Target, FlgN protein from Bacillota: MEKQYITILIESLQKKSAILSELIGNSKNQAALLKEDMVDWDAFDRGTDAKSDLINALNQLDQGFETVFAHVGELLQSPEGKKTYAQQIRTLQELITEVTDKSVELQADEARNKAVVEKKFQEYRAGIRKGRTSSRVAYGYYQNMNQMNYLPPQFLDNKK

Starting minibinder, 91 residues: MSIILEIFKDQLLRLLQRLKNTDDPAEKEALIEFLKETLAALIQYYIENNGDPNSDDLRILFHRFMRESDDDDDEDAIEDALEAVFDYIDD

Predicted complex (target, then binder):
């Protein structure tokens, strides 16, 4: 029973790491789109929609992780559990570090893209740059960005 | 002692080291945000699992860290505030 829960925790972090890699790739592609003189805002907006779906998947993984972790947290803290599952605990720690690193990278990439988007919309409003003056998808996404938190799932349980 | 507390402390120290080593303003802002959230989670975990009714000192230390983190030009002050929390928890 406990071995199954620990395996589920490891698999959850592996899935989270993969989703974060997709989000990072998407954000870097959007950064490349923003470098063009004539930004393809339809392509940019499709990327933003895809990121929203991926973030929803992350939230579901985090909820599942918190539920499963509640079953094994005390065992993993005990001397017997630490000895029996030492390798799995090490794997979990490495995955938590990997997820944290990707989360920082994603947040930084997103902040940079937001700043460029805001600058371009300011230039469109001032008449300095030709093209579409706004994107409702990009605007809505970045307006909510300060509410998004990509923290490793073991940290989310304690926010309440 | 707790593996959960050790994980929190390891992540906080690693985030702090990265904060000291980055020149990228966007990465710096992200690291400070993750430091704040991770420390808040550590403190909540500690309080819930140790039942410490005298945690007013811990709240004061947490608020000190939050204030120092809002001024990202003084990374040594952020580190000092974090170490004060660790010293409290290790007691």
């Amino acid at each position: 029973m406990e071995k199954q829960y620990i395996t589920i925790l490891i698999e959850s972090l592996q899935k989270k790491s993969a989703i974060l890699s997709e989000l990072i790739g998407n954000s870097k592609n959007q950064a490349a789109l923003l470098k063009e003189d004539m930004v393809d805002w339809d392509a940019f907006d499709r990327g933003t929609d895809a990121k929203s779906d991926l973030i929803n998947a992350l939230n579901q993984l985090d909820q599942g992780f918190e539920t499963v972790f509640a079953h094994v947290g005390e065992l993993l803290q005990s001397p017997e559990g630490k000895k029996t599952y030492a390798q799995q605990i090490r794997t979990l720690q490495e995955l938590i570090t990997e997820v944290t690193d990707k989360s920082v990278e994603l947040q930084a990439d997103e902040a940079r893209n937001k700043a460029v988007v805001e600058k371009k919309f300011q230039e469109y409003r001032a008449g300095i740059r030709k093209g579409r003056t706004s994107s409702r998808v990009a605007y809505g996404y970045y307006q909510n960005m300060n509410q998004m938190n990509y923290l490793p799932p073991q940290f989310l349980d304690n926010k309440k | 002692m707790s593996i959960i507390l050790e994980i929190f402390k390891d992540q906080l120290l690693r985030l702090l080291q990265r904060l000291k080593n980055t020149d990228d303003p966007a990465e710096k802002e992200a690291l400070i945000e993750f430091l704040k959230e991770t420390l808040a989670a550590l403190i909540q975990y500690y309080i819930e699992n140790n039942g410490d009714p005298n945690s007013d000192d811990l709240r004061i230390l947490f608020h000190r860290f939050m204030r120092e983190s809002d001024d990202d030009d003084d990374e040594d002050a952020i580190e000092d505030a974090l170490e004060a929390v660790f010293d409290y928890i290790d007691d």

The binder lays its first two helices along a largely helical face of FlgN. The site runs from target Q77 and K82, past I96, D101 and V104, to R112, and includes a stretch near the target's C-terminus around Y150 and L151.

All structures and outcomes here are computed, not measured. Each mutant is compared with the reference, the best design so far, and every substitution is in the binder.

## M1→W and E27→D

Do M1→W and E27→D cost us anything in binding? No, predicted binding holds. On helix 2, D27 forms a salt bridge with target R112, which E27 only grazed. At the N-terminus, W1 loses the backbone hydrogen bond to target K82, and binder residues 2 to 4 let go of target Q77. Gain and loss may cancel, and neither substitution is kept.

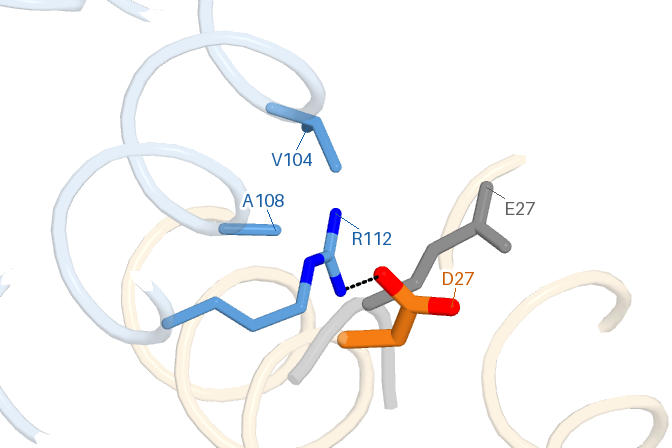
E27→D near target V104, A108 and R112, with the old side chain in gray, the new one in orange and target residues in blue. Throughout, dashed lines are the polar contacts of just the one model drawn; some don't hold up in repeat predictions, and the text doesn't count them.

## Y45→T

Does Y45→T disrupt association with the target? No, modelled association is about the same. The helix 2 tyrosine hydrogen-bonds to target Q77 and rests against N158, while the shorter threonine holds neither. Binder I4 picks up target F155. The tyrosine's contacts seem dispensable, but the reference stays.

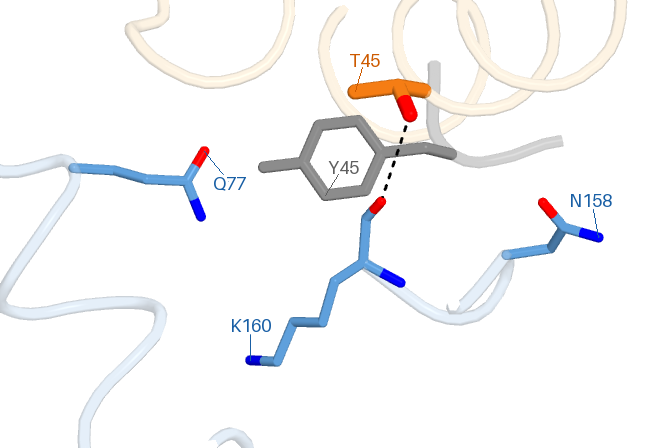
Y45→T with target Q77, N158 and K160.

## I3→S

Which way does I3→S shift affinity? Neither way, by the prediction. At the start of helix 1, isoleucine lies against target Q77 and I89. Serine keeps I89, meets K82 and hydrogen-bonds to the backbone of target L76, while binder S2 loses its bond to Q77. It looks like an even trade and is not kept.

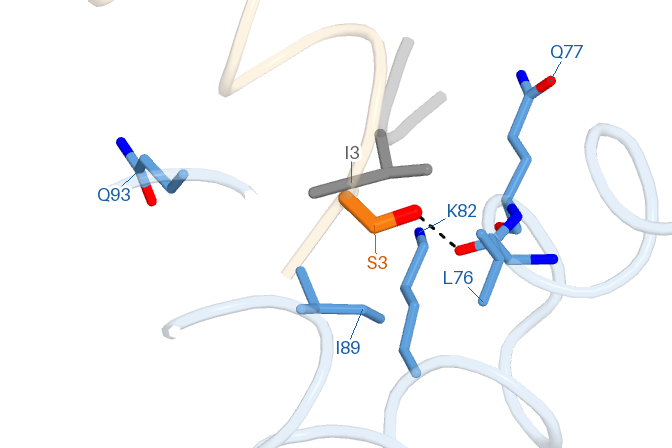
I3→S among target L76, Q77, K82 and I89.

## F34→L

Does F34→L improve or worsen binding? It worsens predicted binding sharply. From the middle of helix 2, the phenylalanine ring spans target S103, V104, Q107, Y150 and L151. With leucine, the binder cannot be placed reliably. A branched side chain may be a poor stand-in for a flat ring in this arrangement.

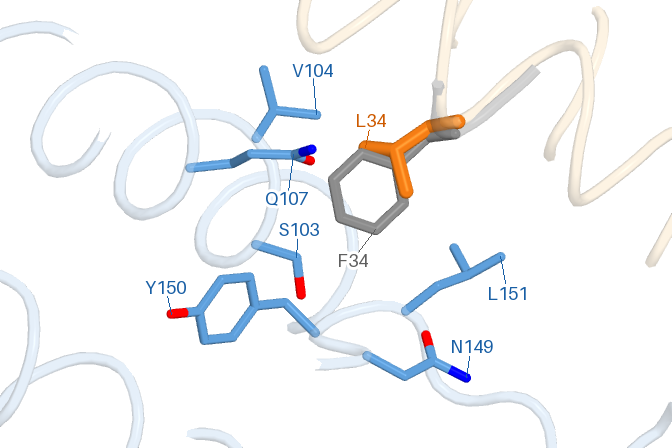
F34→L beside target S103, V104, Q107, Y150 and L151.

## R18→D

What does R18→D do to binding strength? Computed strength falls steeply. R18, on helix 1, forms a salt bridge with target D101 and leans on V104. The mutant has no dependable docked structure, plausibly because aspartate brings a negative charge toward a negative partner.

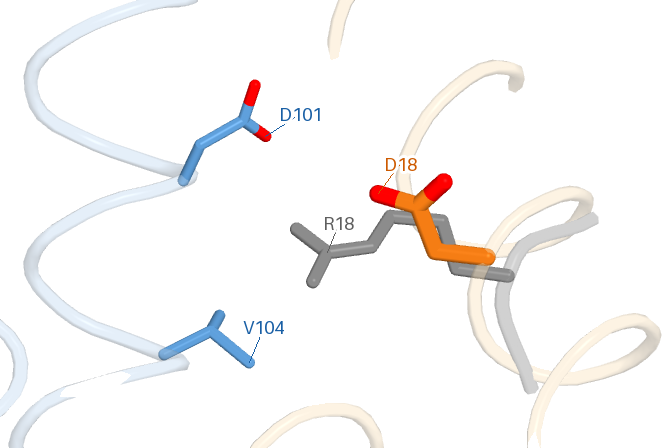
R18→D with target D101 and V104.

## E27→P and E37→Y

Do E27→P and E37→Y cost us binding? Yes, a great deal of predicted binding is lost, and the binder's placement becomes uncertain. E27 only brushes the target, but proline can distort a helix. E37 touches target L151 and forms a salt bridge with K159, which tyrosine cannot make. Either substitution could be responsible.

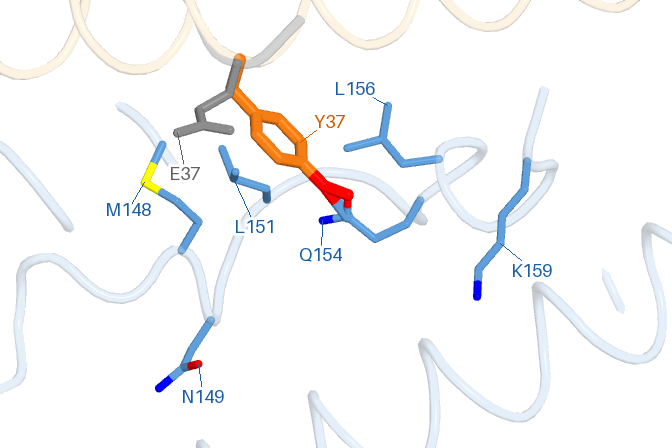
E37→Y near target L151, Q154 and K159.

## A40→E

Does A40→E disrupt association? No, predicted association is essentially unaffected. Neither alanine nor glutamate at this helix 2 position keeps in contact with the target, so the new charge has no evident partner. Binder L15 gains target T100, but the reference stays.

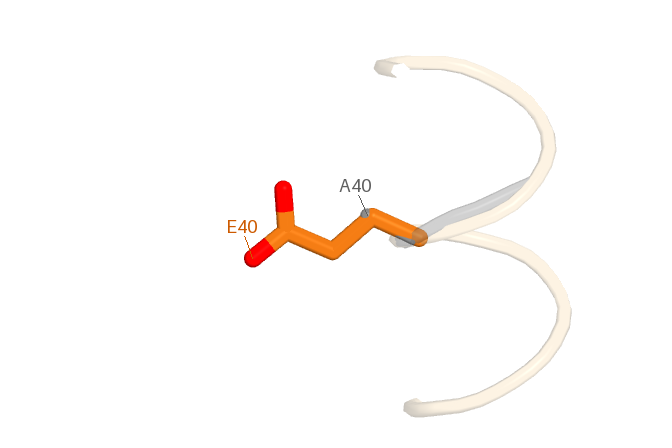
A40→E, with no target residue close enough to draw.

## I3→A

In which direction does I3→A move affinity? Upward; predicted affinity rises, and this mutant becomes the reference. Alanine keeps target I89 and exchanges Q77 for K82. Binder S2, I4 and Y45 also release Q77, while L15 reaches target T100.

A small side chain may let helix 1 settle more comfortably. Serine gave no gain, though, so size alone is not the explanation, and a nonpolar, helix-favoring methyl may also help.

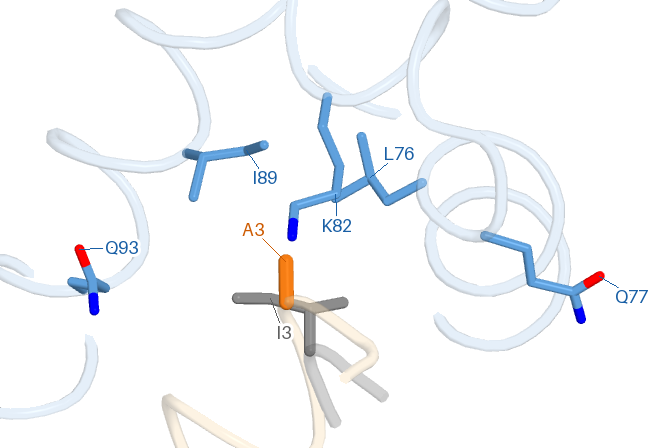
I3→A among target L76, Q77, K82 and I89.

## R14→E

Is R14→E better or worse for binding? Much worse, in the prediction. In the current reference, this helix 1 arginine lies against target T97, and in the starting design it also paired with D101. Glutamate leaves no trustworthy bound arrangement, probably because it reverses the charge beside that acidic residue.

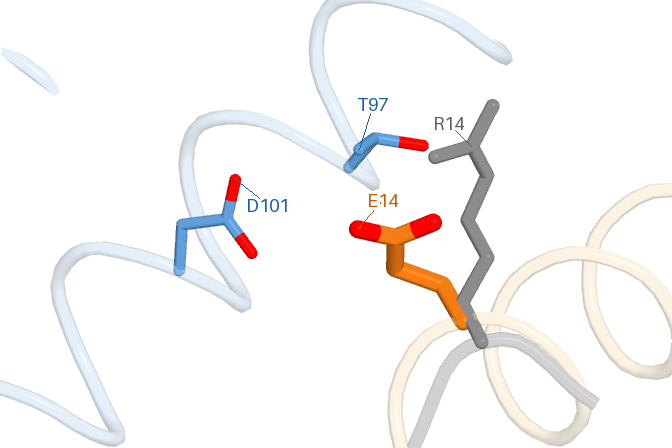
R14→E with target T97 and D101.

## E27→I and F34→L

How do E27→I and F34→L affect binding strength? Predicted strength drops heavily. I27 adds nonpolar contact with target V104 and A108, where glutamate made little. L34 touches target T100 and L151 but gives up the ring's hold on S103, V104, Q107 and Y150. Binder I7 also loses target I96. F34→L is the likelier cause, since it was damaging alone.

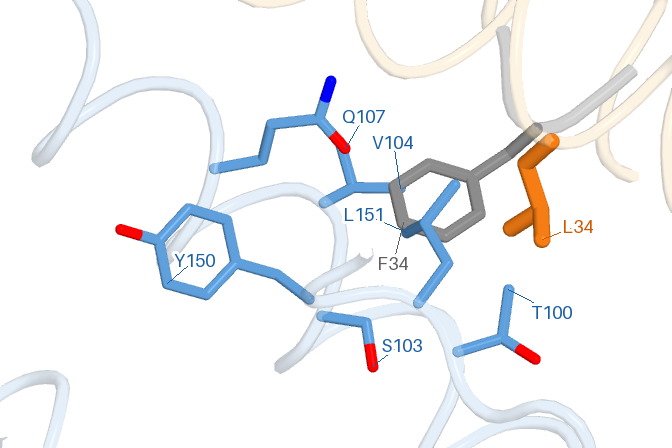
F34→L with target T100, S103, V104, Q107, Y150 and L151.

## F34→A

Does F34→A cost us anything? No, it gains predicted binding and becomes the reference. Alanine gives up nearly all the ring's contacts, only skimming target V104, and the binder shifts. Binder I4 now meets target V72, Q44 meets E66, and I43 meets F155 as F8 leaves it.

One reading is that phenylalanine supports the original arrangement, alanine makes room for a better one, and leucine suits neither.

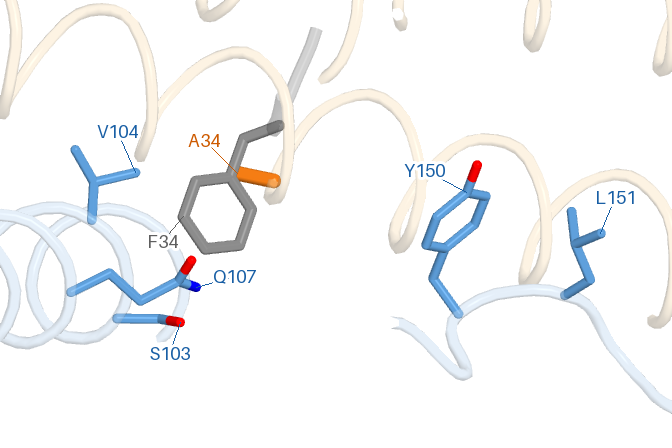
F34→A beside target S103, V104, Q107, Y150 and L151.

## D52→E

Does D52→E disturb association? No, computed association hardly changes. This loop position has no lasting target contact with either acidic side chain. Elsewhere, binder Y45 loses target A70, and binder F62 and M66 lose L151, at no evident cost. The reference stays.

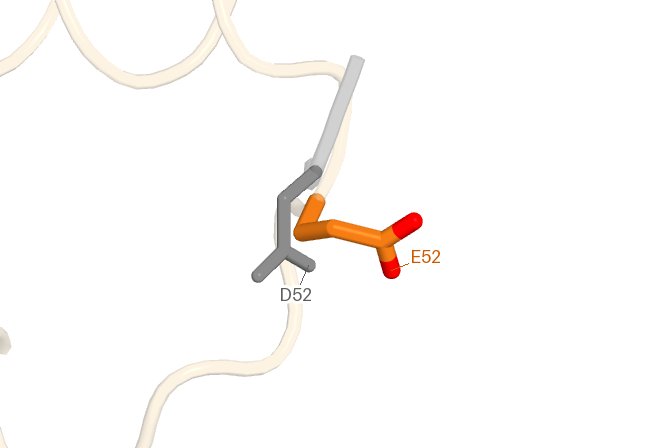
D52→E, with no target residue within drawing range.

## S69→P

Which way does S69→P push affinity? Neither; expected affinity is about level. Neither residue at this helix 3 position engages the target. Binder A3 gains a backbone hydrogen bond with target L76, while binder Q44, Y45 and I47 lose contacts. The proline is not kept.

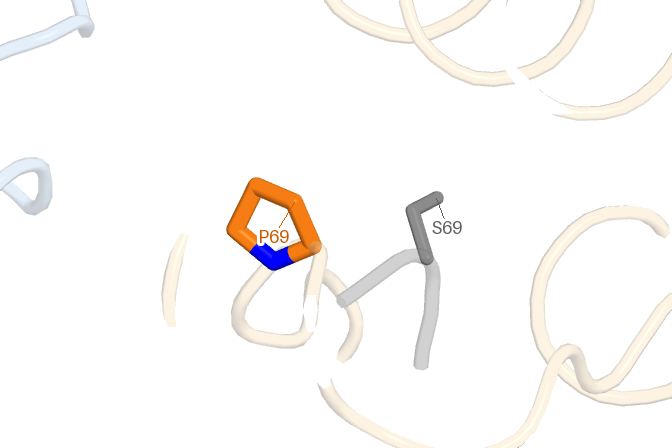
S69→P, with the old binder laid onto the new pose and no target residue near enough to draw.

## R14→N

Does R14→N help or hurt binding? It hurts predicted binding badly. In this reference, R14 forms a salt bridge with target D101, whereas the short, neutral asparagine scarcely reaches T97 or D101. The binder shifts: its E37 gains target L151, but its I43, Q44 and Y45 lose F155, E66 and A70.

Together with R14→E, this suggests that avoiding repulsion is not enough. The position seems to need arginine's reach and positive charge.

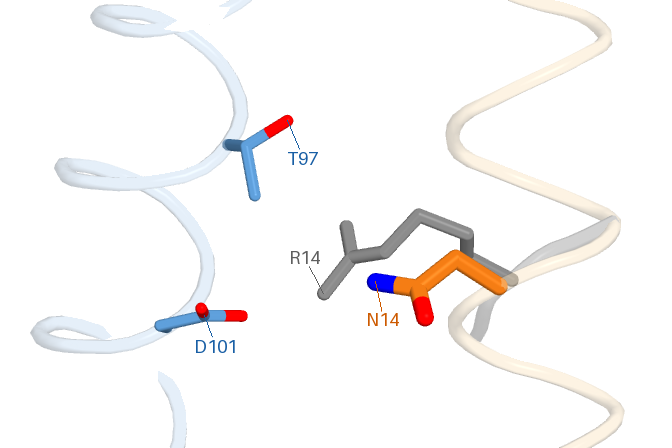
R14→N with target T97 and D101.

## A3→S

What is the impact of A3→S on binding strength? Very little is predicted. Alanine sits against the nonpolar target L76 and I89, whereas serine touches K82 and the binder moves. Binder L5 and Y45 gain contacts while M1, I4 and F8 lose some. Serine is tolerated, tempering the case for a strictly nonpolar residue, but alanine stays.

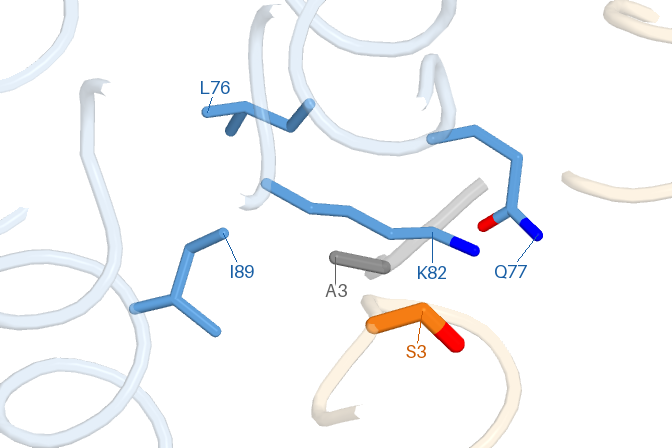
A3→S among target L76, Q77, K82 and I89.

## A41→Q and Y45→A

Is there a binding cost to A41→Q and Y45→A? No, predicted binding improves, and both enter the reference. Position 41 on helix 2 has no stable target contact before or after, and A45 surrenders the tyrosine's contacts with target F69, A70 and G73.

The gains come elsewhere: binder A3 forms a backbone hydrogen bond with target L76, I7 reaches L92, and E33 hydrogen-bonds to Y150. Removing bulk may allow a closer fit, but threonine at 45 was neutral in the earlier arrangement, and neither substitution can be credited alone.

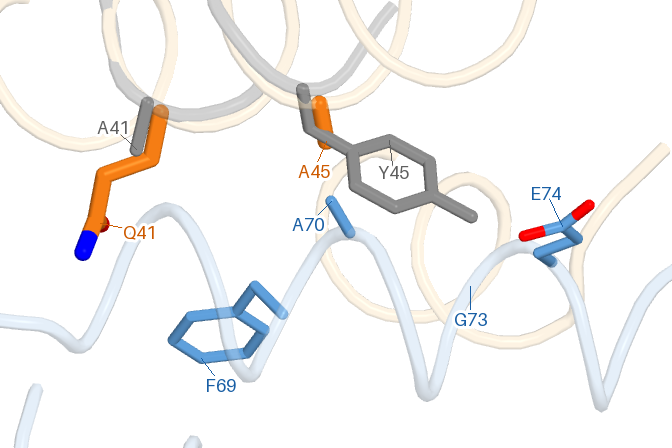
Y45→A and A41→Q near target F69, A70, G73 and E74.

## A40→L and R59→K

Do A40→L and R59→K disrupt association? No, modelled association stays much the same. A40 only grazes target Y150 and P152, while leucine reaches F155. On helix 3, lysine drops the contact R59 had with that same ring. Binder E33 and K36 also lose target Y150. The changes may offset each other, and neither is kept.

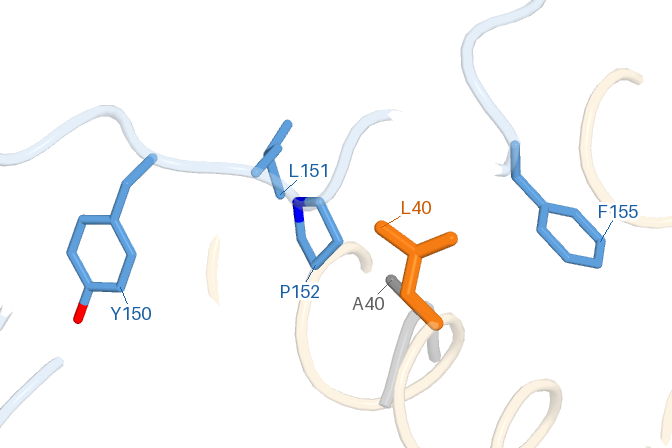
A40→L near target Y150, L151, P152 and F155.

## E6→D and F8→Y

Where do E6→D and F8→Y take affinity? Downward; predicted affinity drops, and the reference stays. Both lie on helix 1. Aspartate, one carbon shorter, loses E6's salt bridge with target K82. Y8 keeps target F69 and adds I96, but brings a polar hydroxyl into nonpolar surroundings. Binder I7 loses target L92, and binder E33 and K36 lose Y150. Either substitution could account for the decline.

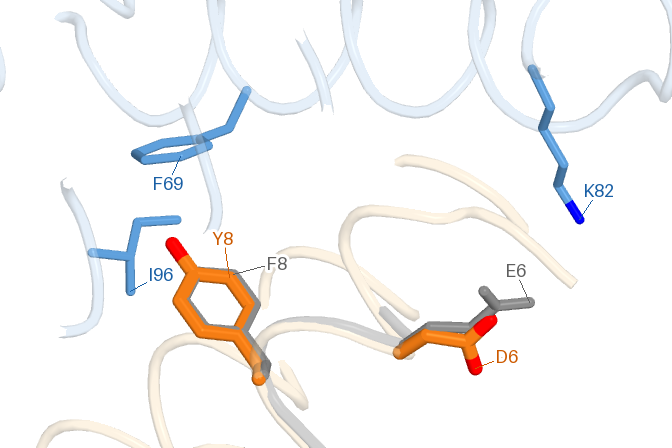
F8→Y and E6→D with target F69, K82 and I96.

## What FlgN wants from a binder

The best design carries I3→A, F34→A, A41→Q and Y45→A. It is predicted to bind far better than the starting design, with a confidently modelled interface.

Final sequence: MSAILEIFKDQLLRLLQRLKNTDDPAEKEALIEALKETLAQLIQAYIENNGDPNSDDLRILFHRFMRESDDDDDEDAIEDALEAVFDYIDD

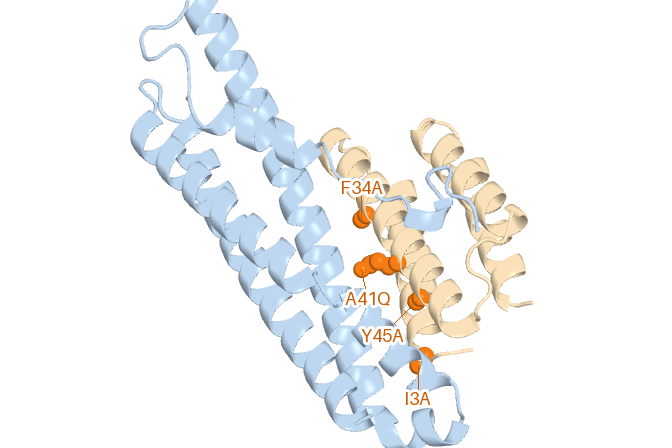
The whole final complex, with the target in pale blue, the binder in pale orange and side chains that differ from the start as orange spheres.

The predictions most clearly favor long, positive side chains at binder positions 14 and 18, facing target D101. Salt bridges from binder E6 to target K82 and binder D24 to target R112 flank them, though neither was tested alone.

Nonpolar side chains carry much of the remaining modelled interface. Binder I4, I7 and F8 cover the target patch of F69, V72, L76, L92 and I96. Binder A30 and L31 meet target V104, while binder I43, I47 and F62 gather around target F155. Polar contacts from binder E33 to target Y150 and binder Q44 to target E66 add to these.

The predictions also favor small residues in places: alanine at binder positions 3 and 34, and at 45 when paired with Q41. The substitutions tried at 40, 52 and 69 make little difference. They argue against an acidic residue at 14 or 18, asparagine at 14, leucine at 34, and the pairings of P27 with Y37 and D6 with Y8.